An exposed β-strand edge offers backbone hydrogen bonds, but water already satisfies them. On bacterial endoribonuclease L-PSP, such an edge runs between a greasy helix face and a patch of charged side chains, so a binder must replace that water while suiting both neighbours.

Target sequence: MIRGDIQKQTKKVLENLIALLNLYSITLKNVVKTTVFLKDMNDFPEFNKIYSEYFKEEFPARSCVEVAQLPKDVAVEIEAIAYFPD

Starting minibinder: MKELSEEILEEAREIAEEYFENADEISGETIVEVEIDGETAPAIIYNDGDTFIIAVYFPKYGSLVIFVWALN

The predicted pose of the binder on its target:
Amino acid sequence: MIRGDIQKQTKKVLENLIALLNLYSITLKNVVKTTVFLKDMNDFPEFNKIYSEYFKEEFPARSCVEVAQLPKDVAVEIEAIAYFPD
Amino acid sequence: MKELSEEILEEAREIAEEYFENADEISGETIVEVEIDGETAPAIIYNDGDTFIIAVYFPKYGSLVIFVWALN
């Protein structure tokens, strides 16, 4: 559950993030910061390939760190901060 | 000027992680209320078995803080 799984997981995470933002009538353009926690930084190239397909033009500030363990030993967590327009 | 403090973000993360640890008890879309910095904040939880999301709404700050975990 390594290379192909991280791309599928990343895509699913980002699609679900988009769907949730749409409940609030905003999009990824309203995201100003993301923090990415990877269980294994060797996954970064495959993760980033998908991530970059979603954040193509206006990038939020991003931090990406490797952690010793995530809850339930998952491979990827993304924290996002979105700002509503005035 | 409407910027979330690091302390609020850390408290939100701790709460979100607690919900995620108990994810087996939540499926589909659920709305909860959480207390952060002495104030009640509404949150939406979504769990489809492959992705767990909790989004905390902070109207005072005009912001939404979202935590997403890939389960599989």

Every structure and binding outcome here comes from calculation, not experiment. Target residues are marked as such; all others belong to the binder. The binder's fourth strand, G62 to A70, pairs with the target's V76 to F84 stretch, its third strand lies against the target helix, and its first helix reaches the target's P71 loop. Each design is compared with the incumbent, the best so far, initially the starting sequence.

Q: S63->A + I66->T is predicted to impair recognition of the target. True?

A: Not true; predicted recognition stays steady, and the incumbent stays. On the pairing strand, A63 settles against target Y83. T66 keeps isoleucine's contact with target L17 and its backbone bond to target A80, but stops packing against that alanine. Small gains and losses may cancel.

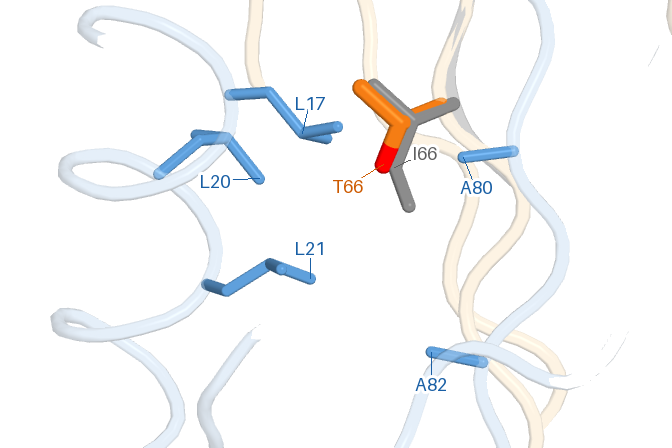
I66->T near target L17, L20 and A80, with the old side chain gray, the new one orange and target residues blue. The close-ups each come from a single predicted structure, whose polar contacts are dashed; a bond that most other predictions lack is treated as absent in the text.

Q: Is the modelled effect of F20->Q + E29->Y on affinity positive, negative, or null?

A: Null in the model, so neither is kept. In the first helix, F20 covers target P71, K72 and V74; glutamine holds only the proline, adding a hydrogen bond to its backbone. Y29, on the first strand, newly reaches target L23 and may offset the lost aromatic packing.

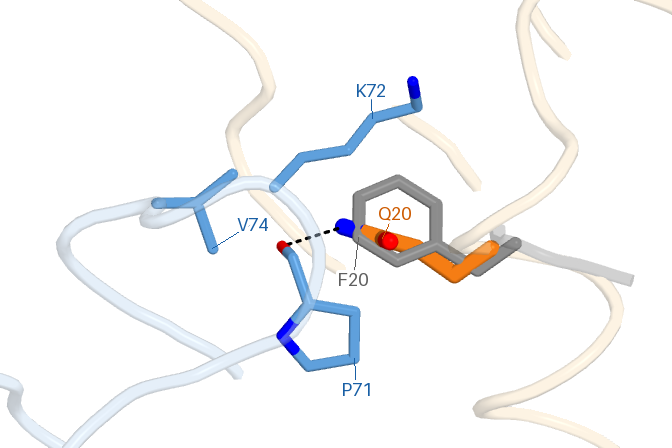
F20->Q beside target P71, K72 and V74.

Q: Is I66->T + A70->P a predicted gain-of-affinity change?

A: No, computed affinity is unchanged and the incumbent remains. At the pairing strand's end, A70 touches target Q9 and bonds to the backbone of target V76. Proline, lacking an amide hydrogen, gives up that bond but adds packing with target V13, V74 and V76. T66 again loses its packing against target A80.

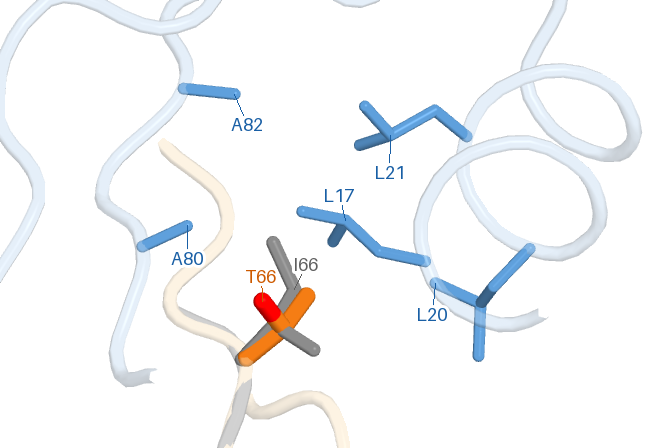
I66->T among target L17, L20, L21, A80 and A82.

Q: Could you help me understand the expected effect of T51->D + L64->D on recognition?

A: Predicted recognition suffers greatly, and the pair is dropped. In the incumbent, third-strand T51 touches target V13 and hydrogen-bonds to target N16, while L64 lies against target Y24 and F84. The variant cannot be placed reliably, so its contacts are unknown. Burying carboxylates against nonpolar surface is a plausible cost at either position.

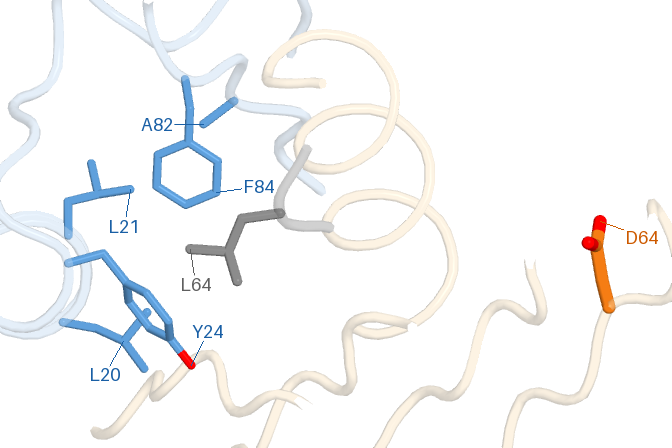
L64->D, overlaid on the incumbent's pose, near target L20, Y24 and F84.

Q: Does L64->V + A70->L bring about stronger predicted binding than the incumbent's?

A: No, modelled binding weakens, so both are discarded. V64 retains leucine's partners, target Y24 and F84, and L70 extends to target I2 and V13 with its backbone bond intact. These contacts do not explain the decline; valine may fill its space less well, or leucine may crowd the strand's end.

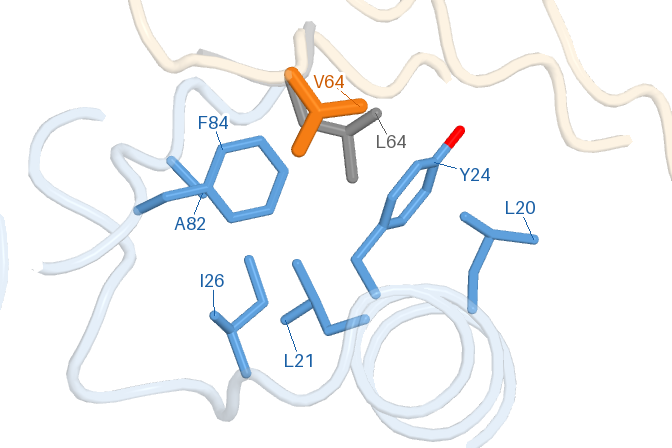
L64->V facing target Y24, I26, A82 and F84.

Q: If E21->H + V65->F + F67->Y were adopted, would it be worth keeping for predicted binding?

A: No, computed binding declines with it. In the first helix, H21 loses the backbone hydrogen bond that E21 makes with target K72. On the pairing strand, F65 only grazes target A80, as valine does, and Y67 rests on target E79, as phenylalanine does. D48 also loses its bond to target N16. The lost bonds may matter, but no single mutation can be blamed.

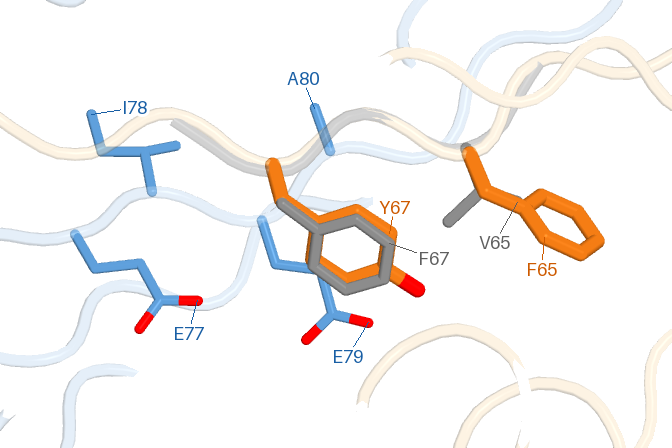
F67->Y + V65->F along target E77, I78, E79 and A80.

Q: V32->I + I66->T is expected to impair recognition. True?

A: Not true; modelled recognition holds level, and the incumbent stands. First-strand position 32 makes no lasting contact with either side chain. T66 again keeps target L17 and its backbone bond while shedding packing against target A80, suggesting that a smaller β-branched residue is tolerated here.

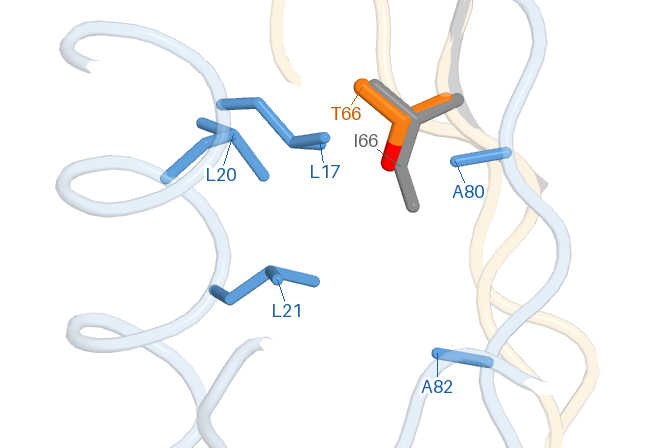
I66->T opposite target L17, L21 and A80.

Q: Is the computed effect of I66->L + V68->I on affinity positive, negative, or null?

A: Null, by prediction, and neither carries forward. Both strand residues reach more of the target helix: L66 adds target L20 and L21, and I68 adds target L17. Meanwhile T51 stops packing against target N16. Touching more hydrophobic residues need not mean a better fit.

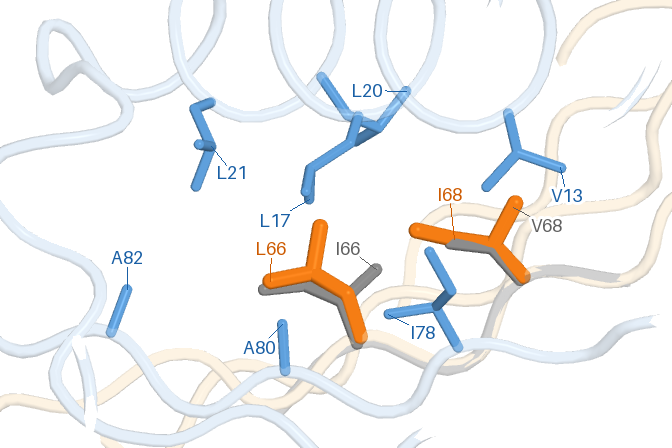
I66->L + V68->I against target V13, L17, L20 and L21.

Q: Is M1->R + A70->P a gain-of-affinity change in the model?

A: Yes, predicted affinity improves, and this design becomes the incumbent. At the N-terminus, R1 lies against target Y83, whereas methionine has no stable partner. P70 again trades a backbone bond for broader packing across target Q9, V13, V74 and V76. Since P70 brings no net gain alongside T66, the benefit may come from R1, or from proline with I66 retained.

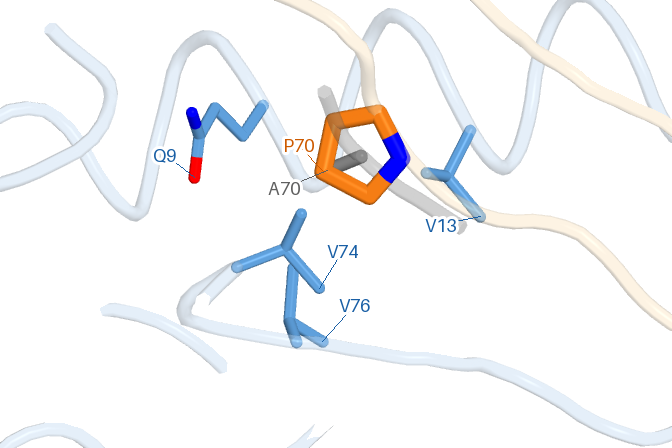
A70->P surrounded by target Q9, V13, V74 and V76.

Q: How should I expect G62->Y + F67->D to affect recognition of the target?

A: Predicted recognition looks essentially the same, so neither is adopted. Y62 preserves glycine's backbone bond to target F84. D67 still touches target E79, but brings negative charge close to it and to target E77. Solvent exposure may soften the repulsion, or I66's new contact with target L21 may compensate.

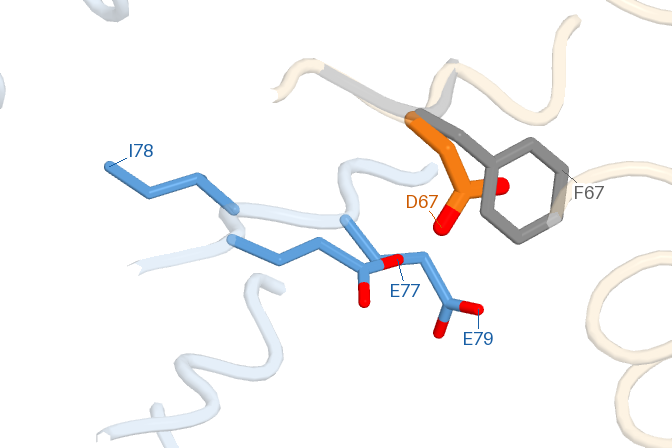
F67->D next to target E77, I78 and E79.

Q: Does E21->L + A23->Y + N72->R give stronger modelled binding than the incumbent's?

A: No; predicted binding matches the incumbent, which stays. In the first helix, L21 reproduces glutamate's contacts with target P71 and K72, and Y23 leans on that lysine, which alanine scarcely reaches. At the binder's C-terminus, R72 keeps a backbone bond to target K12 but loses the one to target Q9. These peripheral changes may balance.

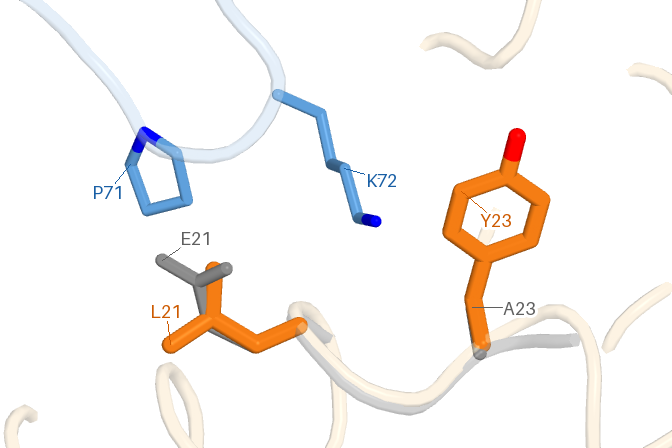
E21->L + A23->Y beside target P71 and K72.

Q: Would L64->Y + I66->F + N72->Q be worth keeping for expected binding?

A: No, predicted binding declines. Y64 keeps leucine's partners, target Y24 and F84. F66 gains target L21 and Y24 but stops packing against target A80, and terminal Q72 loses the backbone bond to target K12. A55 also parts from target L20, hinting that the paired aromatic rings overfill the space against the helix.

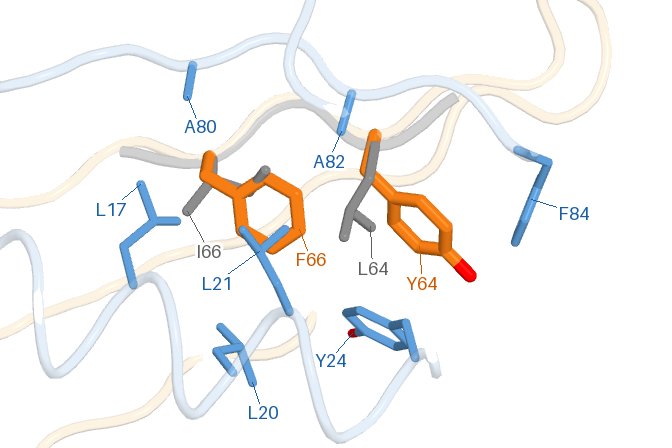
I66->F + L64->Y among target L17, L20, L21, Y24 and F84.

Q: A55->L + P70->G would impair modelled recognition. True?

A: True, predicted recognition is severely impaired, and both are rejected. In the incumbent, third-strand A55 meets target L20, and P70 nestles among target Q9, V13, V74 and V76. No trustworthy bound arrangement emerges for the variant. Leucine may be too bulky, while glycine removes proline's packing and rigidity; either could be responsible.

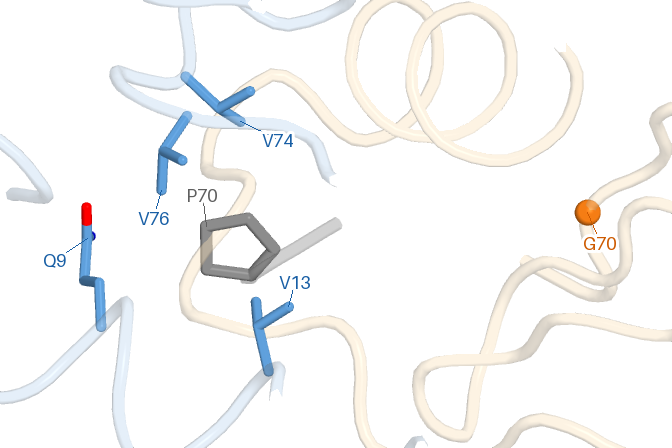
P70->G, superimposed on the incumbent's pose, with target Q9, V13, V74 and V76.

Q: Is the predicted effect of A55->G + S63->A + F67->Y on affinity positive, negative, or null?

A: Positive in the model, making this the incumbent. Y67 keeps phenylalanine's packing against target E79 and adds a hydrogen bond, a natural match of hydroxyl and carboxylate. A63 touches target Y83 as serine does, while G55 largely withdraws from target L20, perhaps letting the sheet settle. Both A63 and Y67 appear in earlier designs without a gain, so the credit belongs to the combination.

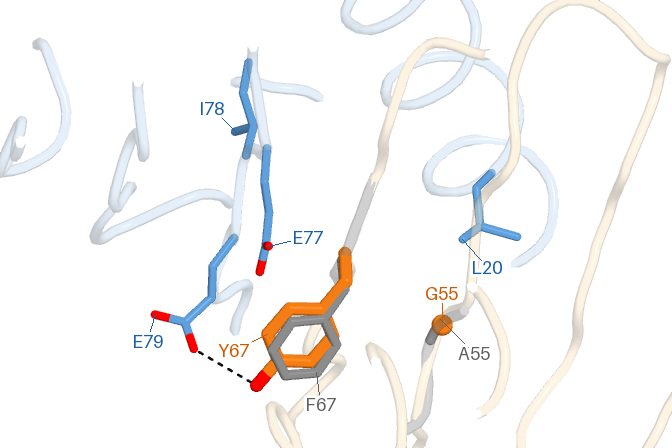
F67->Y + A55->G with target L20, E77, I78 and E79.

Q: Is G62->D + W69->N expected to be a gain-of-affinity change?

A: No, it sharply reduces computed affinity, and the incumbent stays. D62 keeps the backbone bond to target F84 and adds packing there. On the pairing strand, W69 spans target V74 and E77; asparagine still hydrogen-bonds to the glutamate but leaves the valine. Losing the broad indole ring is a plausible cause, though the added charge could contribute.

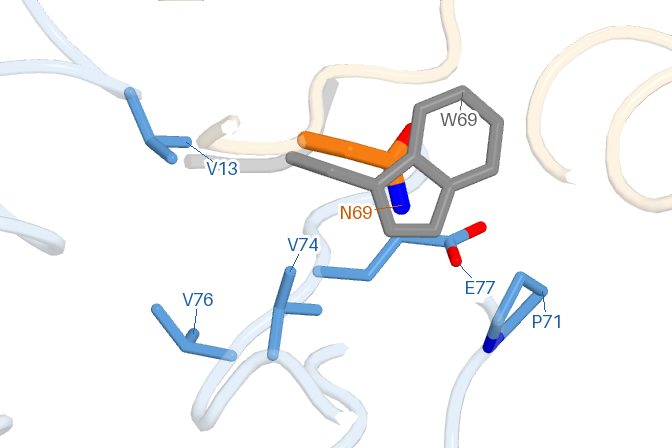
W69->N near target P71, V74, V76 and E77.

Q: I wonder what Y67->F + W69->N does to predicted recognition. Can you explain?

A: Modelled recognition suffers badly, so neither is kept. F67 loses the hydrogen bond to target E79. N69 here retains target V74 and E77 and even bonds to the backbone of target P71, though F20 slips off target V74. Earlier incumbents carry F67, and both designs with N69 fall far, so the likelier cause is the missing tryptophan, whose bulk polar bonds apparently cannot replace.

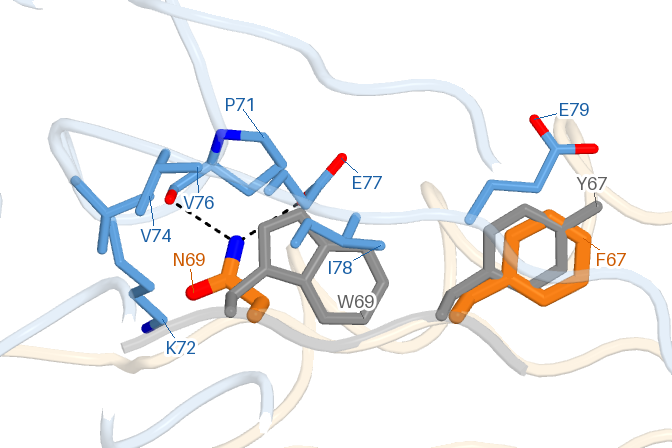
W69->N + Y67->F alongside target P71, V74, E77 and E79.

The best design overall carries M1->R + A55->G + S63->A + F67->Y + A70->P and is predicted to bind better than the start.

Final sequence: RKELSEEILEEAREIAEEYFENADEISGETIVEVEIDGETAPAIIYNDGDTFIIGVYFPKYGALVIYVWPLN

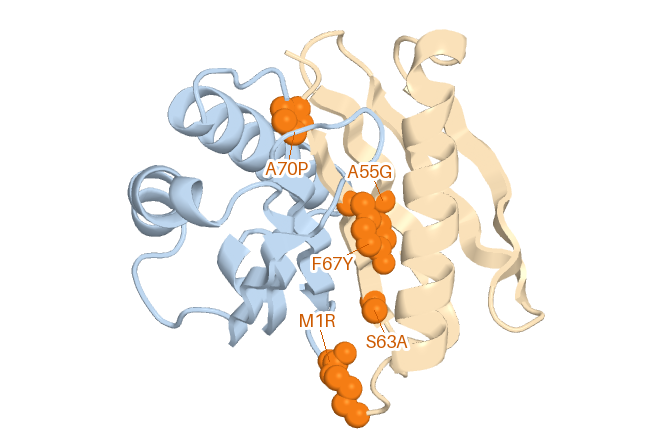
The whole final complex, with the target pale blue, the binder pale orange and side chains that differ from the start as orange spheres.

The predictions favor a binder whose strand pairs through positions 62, 64, 66 and 68 with the backbone of target F84, A82, A80 and I78. Toward the target helix, they favor medium aliphatic side chains: leucine at 64 against target Y24 and F84, isoleucine or leucine at 66, where threonine is also tolerated, and valine or isoleucine at 68 against target V13. On the strand's other face, they favor tryptophan at 69 over target V74 and E77, with tyrosine at the more permissive position 67 bonding to target E79.

Around this core, the preferred combinations have proline at 70, threonine at 51 by target N16, a very small residue at 55 opposite target L20, and R1 and A63 against target Y83. Contacts with the target's P71 loop appear more forgiving. The changes to avoid, each seen only alongside other mutations, are aspartate at 51 and 64, aromatic rings at both 64 and 66, valine at 64 with leucine at 70, histidine at 21 with phenylalanine at 65, bulk at 55 with glycine at 70, and a small polar residue in place of W69.